Designing a minibinder against human OARD1

A site built to hold a nucleotide poses an awkward chemical problem for a protein binder, which has only amino acids with which to replace the water around polar groups and fit contours shaped for a small molecule. The target here was the human ADP-ribose glycohydrolase OARD1, and the binder was an 81-residue minibinder. All structures and binding effects described here were predicted by computation, and none is an experimental finding.

Target sequence: ASSLNEDPEGSRITYVKGDLFACPKTDSLAHCISEDCRMGAGIAVLFKKKFGGVQELLNQQKKSGEVAVLKRDGRYIYYLITKKRASHKPTYENLQKSLEAMKSHCLKNGVTDLSMPRIGCGLDRLQWENVSAMIEEVFEATDIKITVYTL

Starting binder sequence: MVTYEDLYKRFPGMDKKEIKEMISEFKEHLDEKGITPSSPEFDKELLSFYLNMFDVEDGELTEEDKKNLELLRLFWKDNYN

Structure prediction before any mutation:
Amino acid sequence: ASSLNEDPEGSRITYVKGDLFACPKTDSLAHCISEDCRMGAGIAVLFKKKFGGVQELLNQQKKSGEVAVLKRDGRYIYYLITKKRASHKPTYENLQKSLEAMKSHCLKNGVTDLSMPRIGCGLDRLQWENVSAMIEEVFEATDIKITVYTL
Amino acid sequence: MVTYEDLYKRFPGMDKKEIKEMISEFKEHLDEKGITPSSPEFDKELLSFYLNMFDVEDGELTEEDKKNLELLRLFWKDNYN
Repeated sequence: ASSLNEDPEGSRITYVKGDLFACPKTDSLAHCISEDCRMGAGIAVLFKKKFGGVQELLNQQKKSGEVAVLKRDGRYIYYLITKKRASHKPTYENLQKSLEAMKSHCLKNGVTDLSMPRIGCGLDRLQWENVSAMIEEVFEATDIKITVYTL
Repeated sequence: MVTYEDLYKRFPGMDKKEIKEMISEFKEHLDEKGITPSSPEFDKELLSFYLNMFDVEDGELTEEDKKNLELLRLFWKDNYN
């Protein structure tokens, strides 16, 4: 019998406590941003410092529900666009659309491993229980492995 | 008294225009809700705005986030109270 406290129900998501940027160098990465690509604090500034490309992202002109992408060192960095302005709250609808767009890009480009934080979640934002279920559903028919990092 | 210059030093990932826009966006947000720095809801609204503005996951504030929040709180109380 499995421990109910150790692993969520045989999901494709593996949880790791630690620094997202310590993930395998071959993993593609994902996180949420707004359409204006503002990356001024938190994990977003770490993405900006590590991968640059703010103008490259702006030039893609992605809207809520879409995904912007950078290719870096043989892997992809996915910027899920879940809101119009940085100060707005993400929505489940936009997150789902962005996740579908990311899945499509992954399949087309041979991505097999994704690492991400608990995207879109916290306080008055989205609930991880719902977001994790959405991720499981979106990636259900794929062989893509997803690792979620928490501090 | 906390000024814009203090904000510019604290948020090195943002240029001066971006910081002014952040402050303007939060002011618009507070005005829409009828909230002032003296309102009992202010600290919660500031936290919520910060978490959304910077996509802070699970409300897991780093020590840097805590310092940023306190500076913003003082900035607002000093300049809009």

A script chose the mutations, all in the binder, and applied them each time to the best design so far. The starting design could not be placed on the target with confidence.

Carrying F49S in helix 3, the binder was predicted to bind about as well as the starting design. The serine made no consistent contact with the target, and without a reliable starting pose there was no telling what the phenylalanine had done. The mutation was dropped.

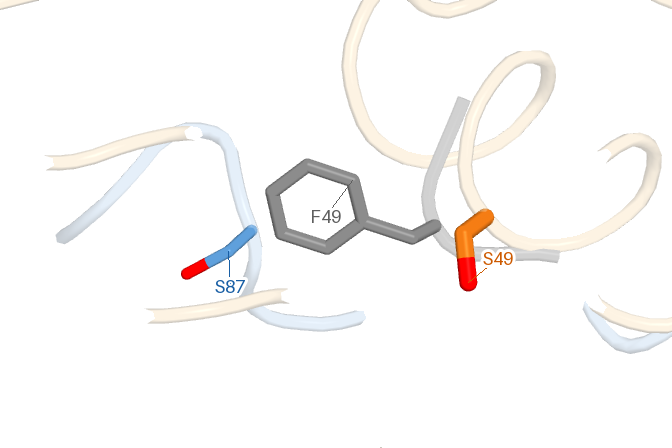
Binder F49S beside target S87, with the old side chain in gray, the new one in orange and the target in blue. Only one of the repeated predictions is pictured each time, with dashes for its possible hydrogen bonds; the text counts only contacts that most of the models share.

Benchmarked against the starting design, the K44H variant ranked lower for predicted binding. It replaced a flexible, positive side chain in helix 3 with a mostly neutral ring, but neither version had a trustworthy pose, so contacts could not explain the loss. The lysine stayed.

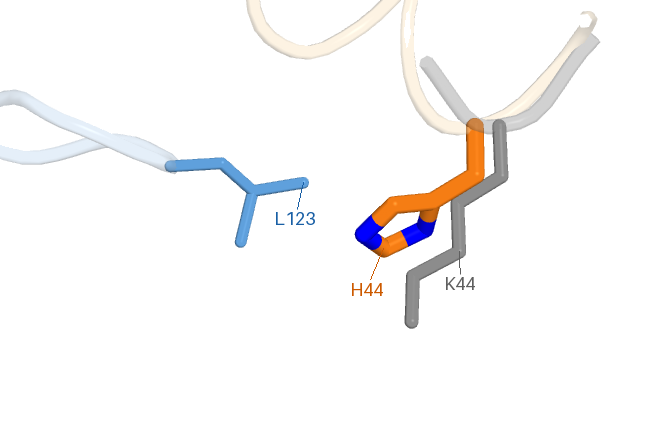
Binder K44H near target L123, with the old binder laid onto the new pose.

With S48D in helix 3 and E57D in the following loop applied together, predicted binding was roughly maintained. The pair added one negative charge and shortened an acidic side chain, but the binder's placement remained uncertain. Neither mutation was carried forward from this design.

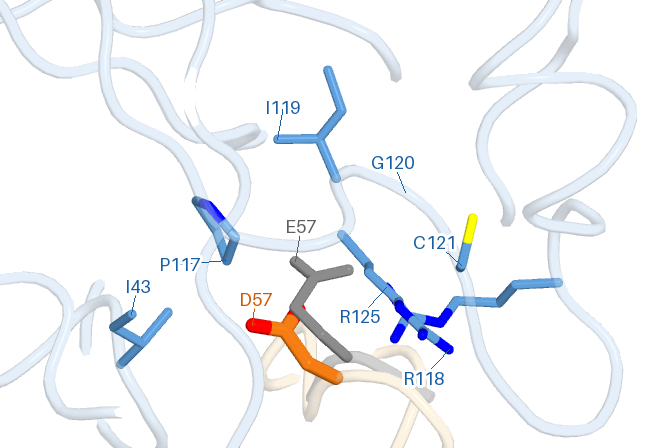
Binder E57D with target I43, P117 to C121 and R125.

The outcome of D55E was a slight stabilization of the modeled complex. The binder now had a definite pose, in which this loop residue rested against target R125 and formed a backbone hydrogen bond with it. The longer acid may have helped seat the loop beside that positive residue. This became the best design so far.

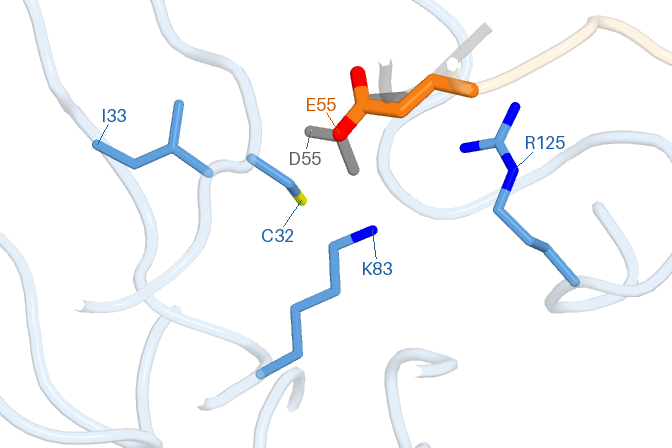
Binder D55E with target C32, I33, K83 and R125.

When N52T was modeled on that design, the complex was about as stable as before. The helix 3 asparagine had lain against target S87, H88 and K89 and hydrogen-bonded to D124. The threonine touched target S87 and R125 and made a backbone hydrogen bond to K83. The pose shifted, bringing binder F11, M14 and L47 onto the target while binder E25, E28 and F49 lost contacts. Gains and losses may have cancelled, and the asparagine was kept.

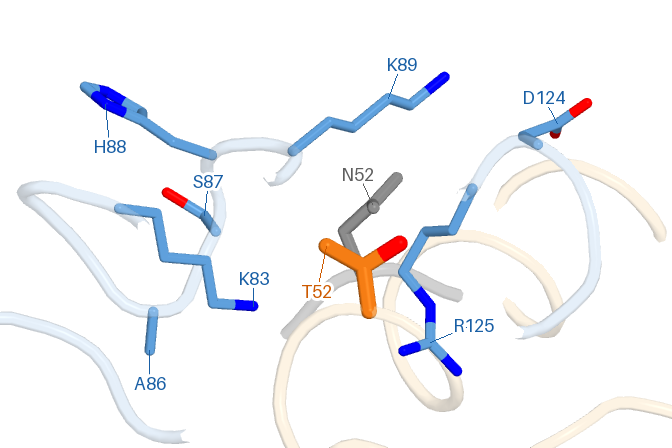
Binder N52T with target K83, A86 to K89, D124 and R125.

Against the target, E57D made for a better predicted binder than D55E alone. The glutamate had only grazed target G122 and L123, whereas the aspartate formed a salt bridge with target R118. Elsewhere, binder F11 and M14 settled against target A41 and G40, although binder E28 lost its salt bridge. Since the charge was unchanged, the benefit probably came from where the shorter side chain held it. E57D was kept. Its earlier neutral showing, alongside S48D and without D55E, suggested that its value depended on its neighbors.

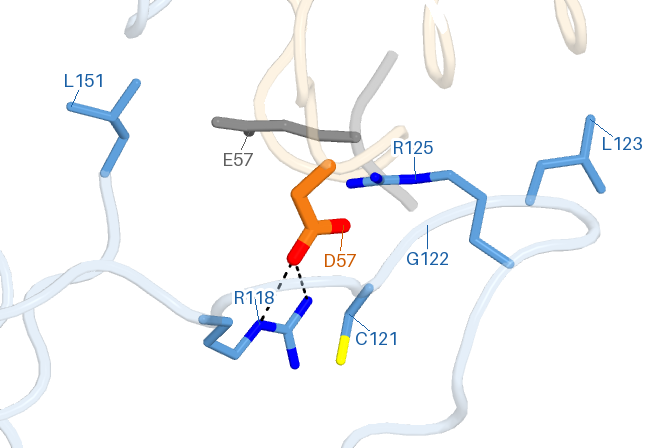
Binder E57D with target R118, C121 to L123, R125 and L151.

Carrying S48D and E60Y, the binder formed a stronger predicted interaction than the best design so far. Binder S48 had hydrogen-bonded to target D124. The aspartate bonded to that residue's backbone, touched target L123 and formed a salt bridge with target K89, at the price of lying near the like charge of D124. In the loop, the tyrosine kept the glutamate's packing against target T150 and L151, extended it to L20, I43 and Y149, and hydrogen-bonded to the backbone of L20 instead of L151. A ring with a polar tip plausibly suited this largely nonpolar patch, but neither mutation was tested alone, so the credit could not be divided. Both were kept.

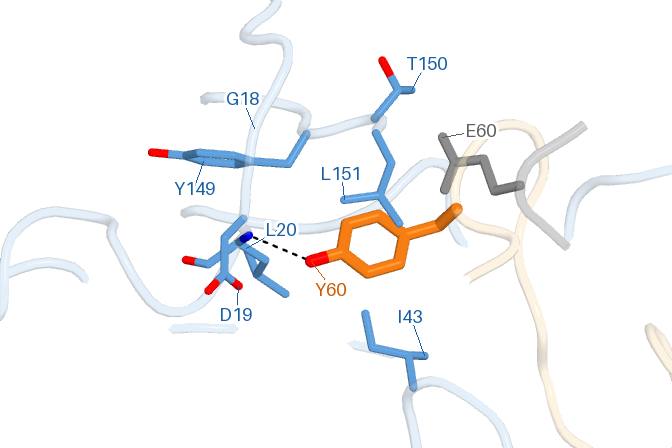
Binder E60Y with target G18 to L20, I43 and Y149 to L151.

Benchmarked against that design, the E55D variant ranked about equally for predicted binding. The glutamate by now touched target C32 and I33 and formed salt bridges with K83 and R125, and the aspartate retained only C32 and K83. A new salt bridge from binder E21 to target R38 may have compensated. The glutamate stayed, although its earlier small advantage was no longer apparent.

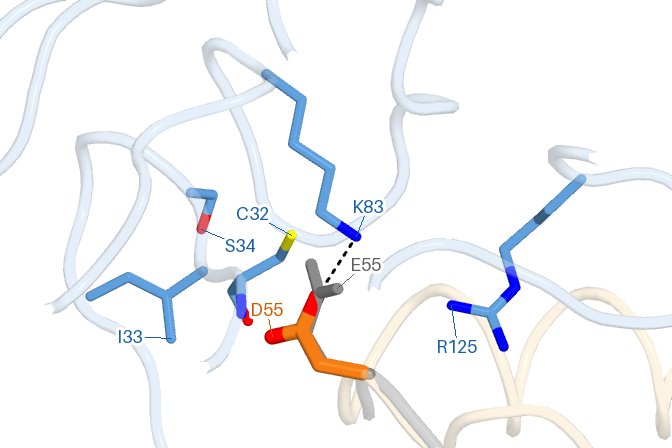
Binder E55D with target C32 to S34, K83 and R125.

With G13D applied, binding was predicted to be enhanced. The glycine, in the loop before helix 2, had scarcely reached target G40 and K48. The aspartate lay against target G40, V45 and K48 and formed a salt bridge with the lysine. Giving that positive group a partner was the likely source of the gain, and the mutation was carried forward.

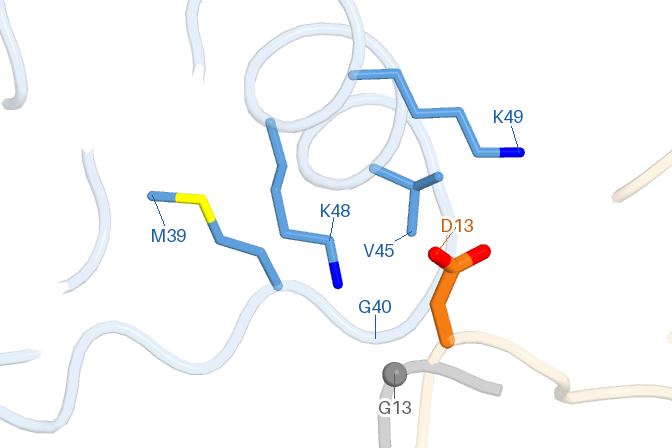
Binder G13D with target M39, G40, V45, K48 and K49.

The outcome of K44E was a less stable modeled complex. The binder's lysine had formed a salt bridge with target D124, while the glutamate merely brushed target L123. Reversing the charge removed that attraction, and binder D13, E55 and V56 also lost contacts, which together probably explained the decline. The design was set aside.

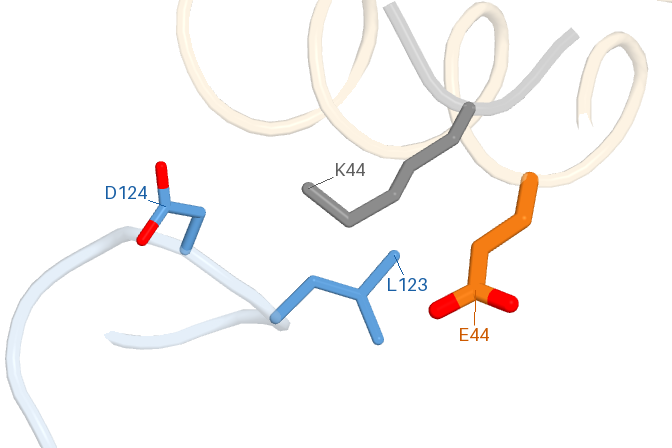
Binder K44E with target L123 and D124.

When E55N and D57E were modeled together, the complex was destabilized. Binder N55 hydrogen-bonded to target K83 and the backbone of C32, but being neutral it could not keep the salt bridges to K83 and R125. Binder E57 still lay along target P117, R118 and I119, yet lacked the aspartate's hydrogen bond to the G120 backbone and its salt bridge, by then with R125. Either mutation could have been responsible, and neither was kept.

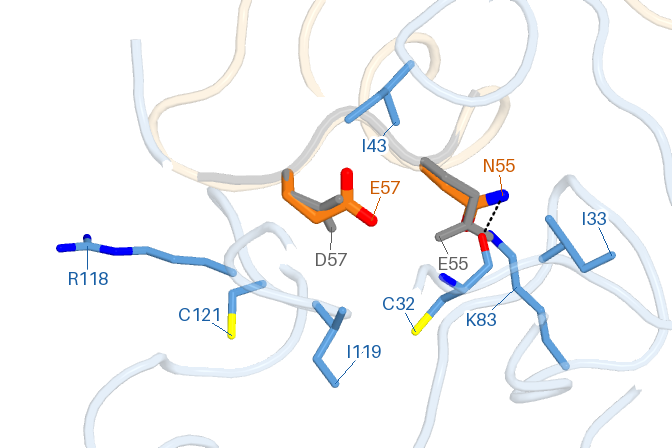
Binder E55N and D57E with target C32, I33, I43, K83, R118, I119 and C121.

Against the target, K44E with E55H made for a slightly better predicted binder. Binder E44 found no lasting partner, and the salt bridges at both positions disappeared. The histidine instead nestled against target I33, S34, A44 and A86 and hydrogen-bonded to the backbone of R38, while binder E18 and E21 also engaged that arginine. Because K44E alone had ranked lower on the same background, the gain pointed to the histidine, whose ring may have fitted this recess well. The pair became the best design so far.

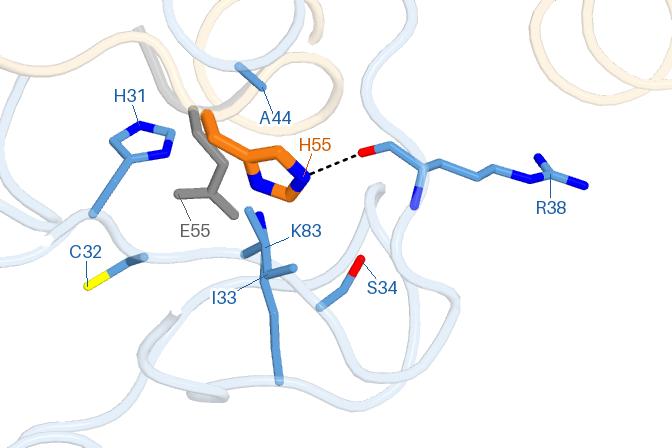
Binder E55H with target H31 to S34, R38, A44 and K83.

Carrying H55N, the binder formed a predicted interaction that roughly matched that of the best design so far. The asparagine exchanged the histidine's contacts for packing against target C32 and a hydrogen bond to K83, apparently an even trade, so a ring was not essential. This tolerance hinted that D57E had been the costly partner of E55N earlier, though the backgrounds differed. The histidine stayed.

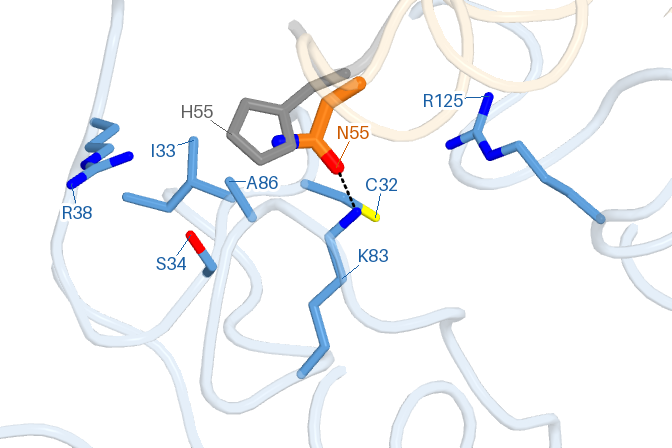
Binder H55N with target C32 to S34, R38, K83, A86 and R125.

Benchmarked against the same design, the D13E variant ranked about level for predicted binding. Both acids touched target G40 and V45 and paired with K48, but only the aspartate also paired with K49. That additional salt bridge seemed to contribute little, and the aspartate was retained.

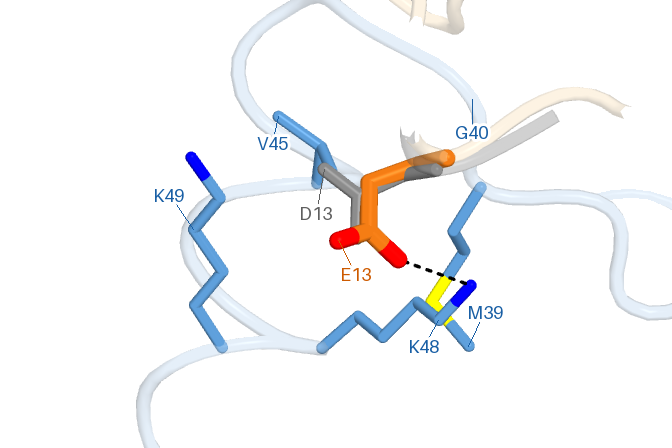
Binder D13E with target M39, G40, V45, K48 and K49.

The best design overall carried G13D, K44E, S48D, D55H, E57D and E60Y relative to the start. It ranked far above the starting design for predicted binding, and its interface was modeled with confidence.

Final binder sequence: MVTYEDLYKRFPDMDKKEIKEMISEFKEHLDEKGITPSSPEFDEELLDFYLNMFHVDDGYLTEEDKKNLELLRLFWKDNYN

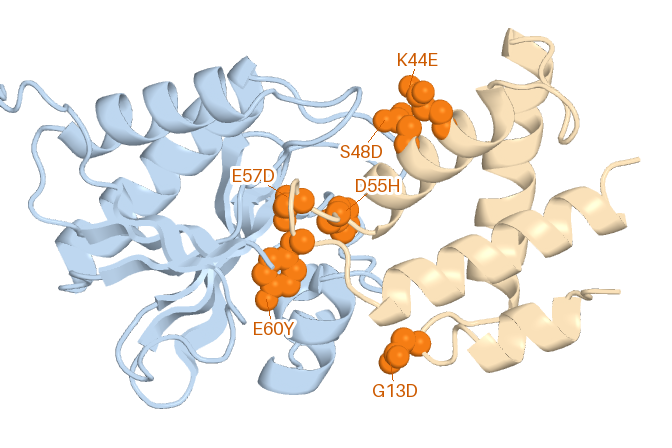
The whole final complex, with the target in pale blue, the binder in pale orange and side chains that differ from the start as orange spheres.

Taken together, the predictions favored a binder that laid its loop at positions 55 to 60 closely along the target. Binder position 57 did best with a short acid beside target P117 to G120, while binder D58 paired with target R118. Position 55 accepted several polar side chains, with histidine and asparagine about equal and no charge required. A tyrosine at binder position 60, against target L20, I43 and Y149, and an aspartate at position 48, near target K89, were favored as a pair.

Around this core, the models favored an acid of either length at binder position 13, facing target K48. The unmutated binder acids E18, E21 and E25 met target R38 and R85, and binder L47 and L51 covered target L123. The predictions argued against lengthening the binder's acid at position 57, leaving position 13 without a side chain, or replacing K44 with histidine or glutamate as a lone change. The final E44 was probably a passenger of the histidine at position 55, and nothing in the predictions recommended copying it.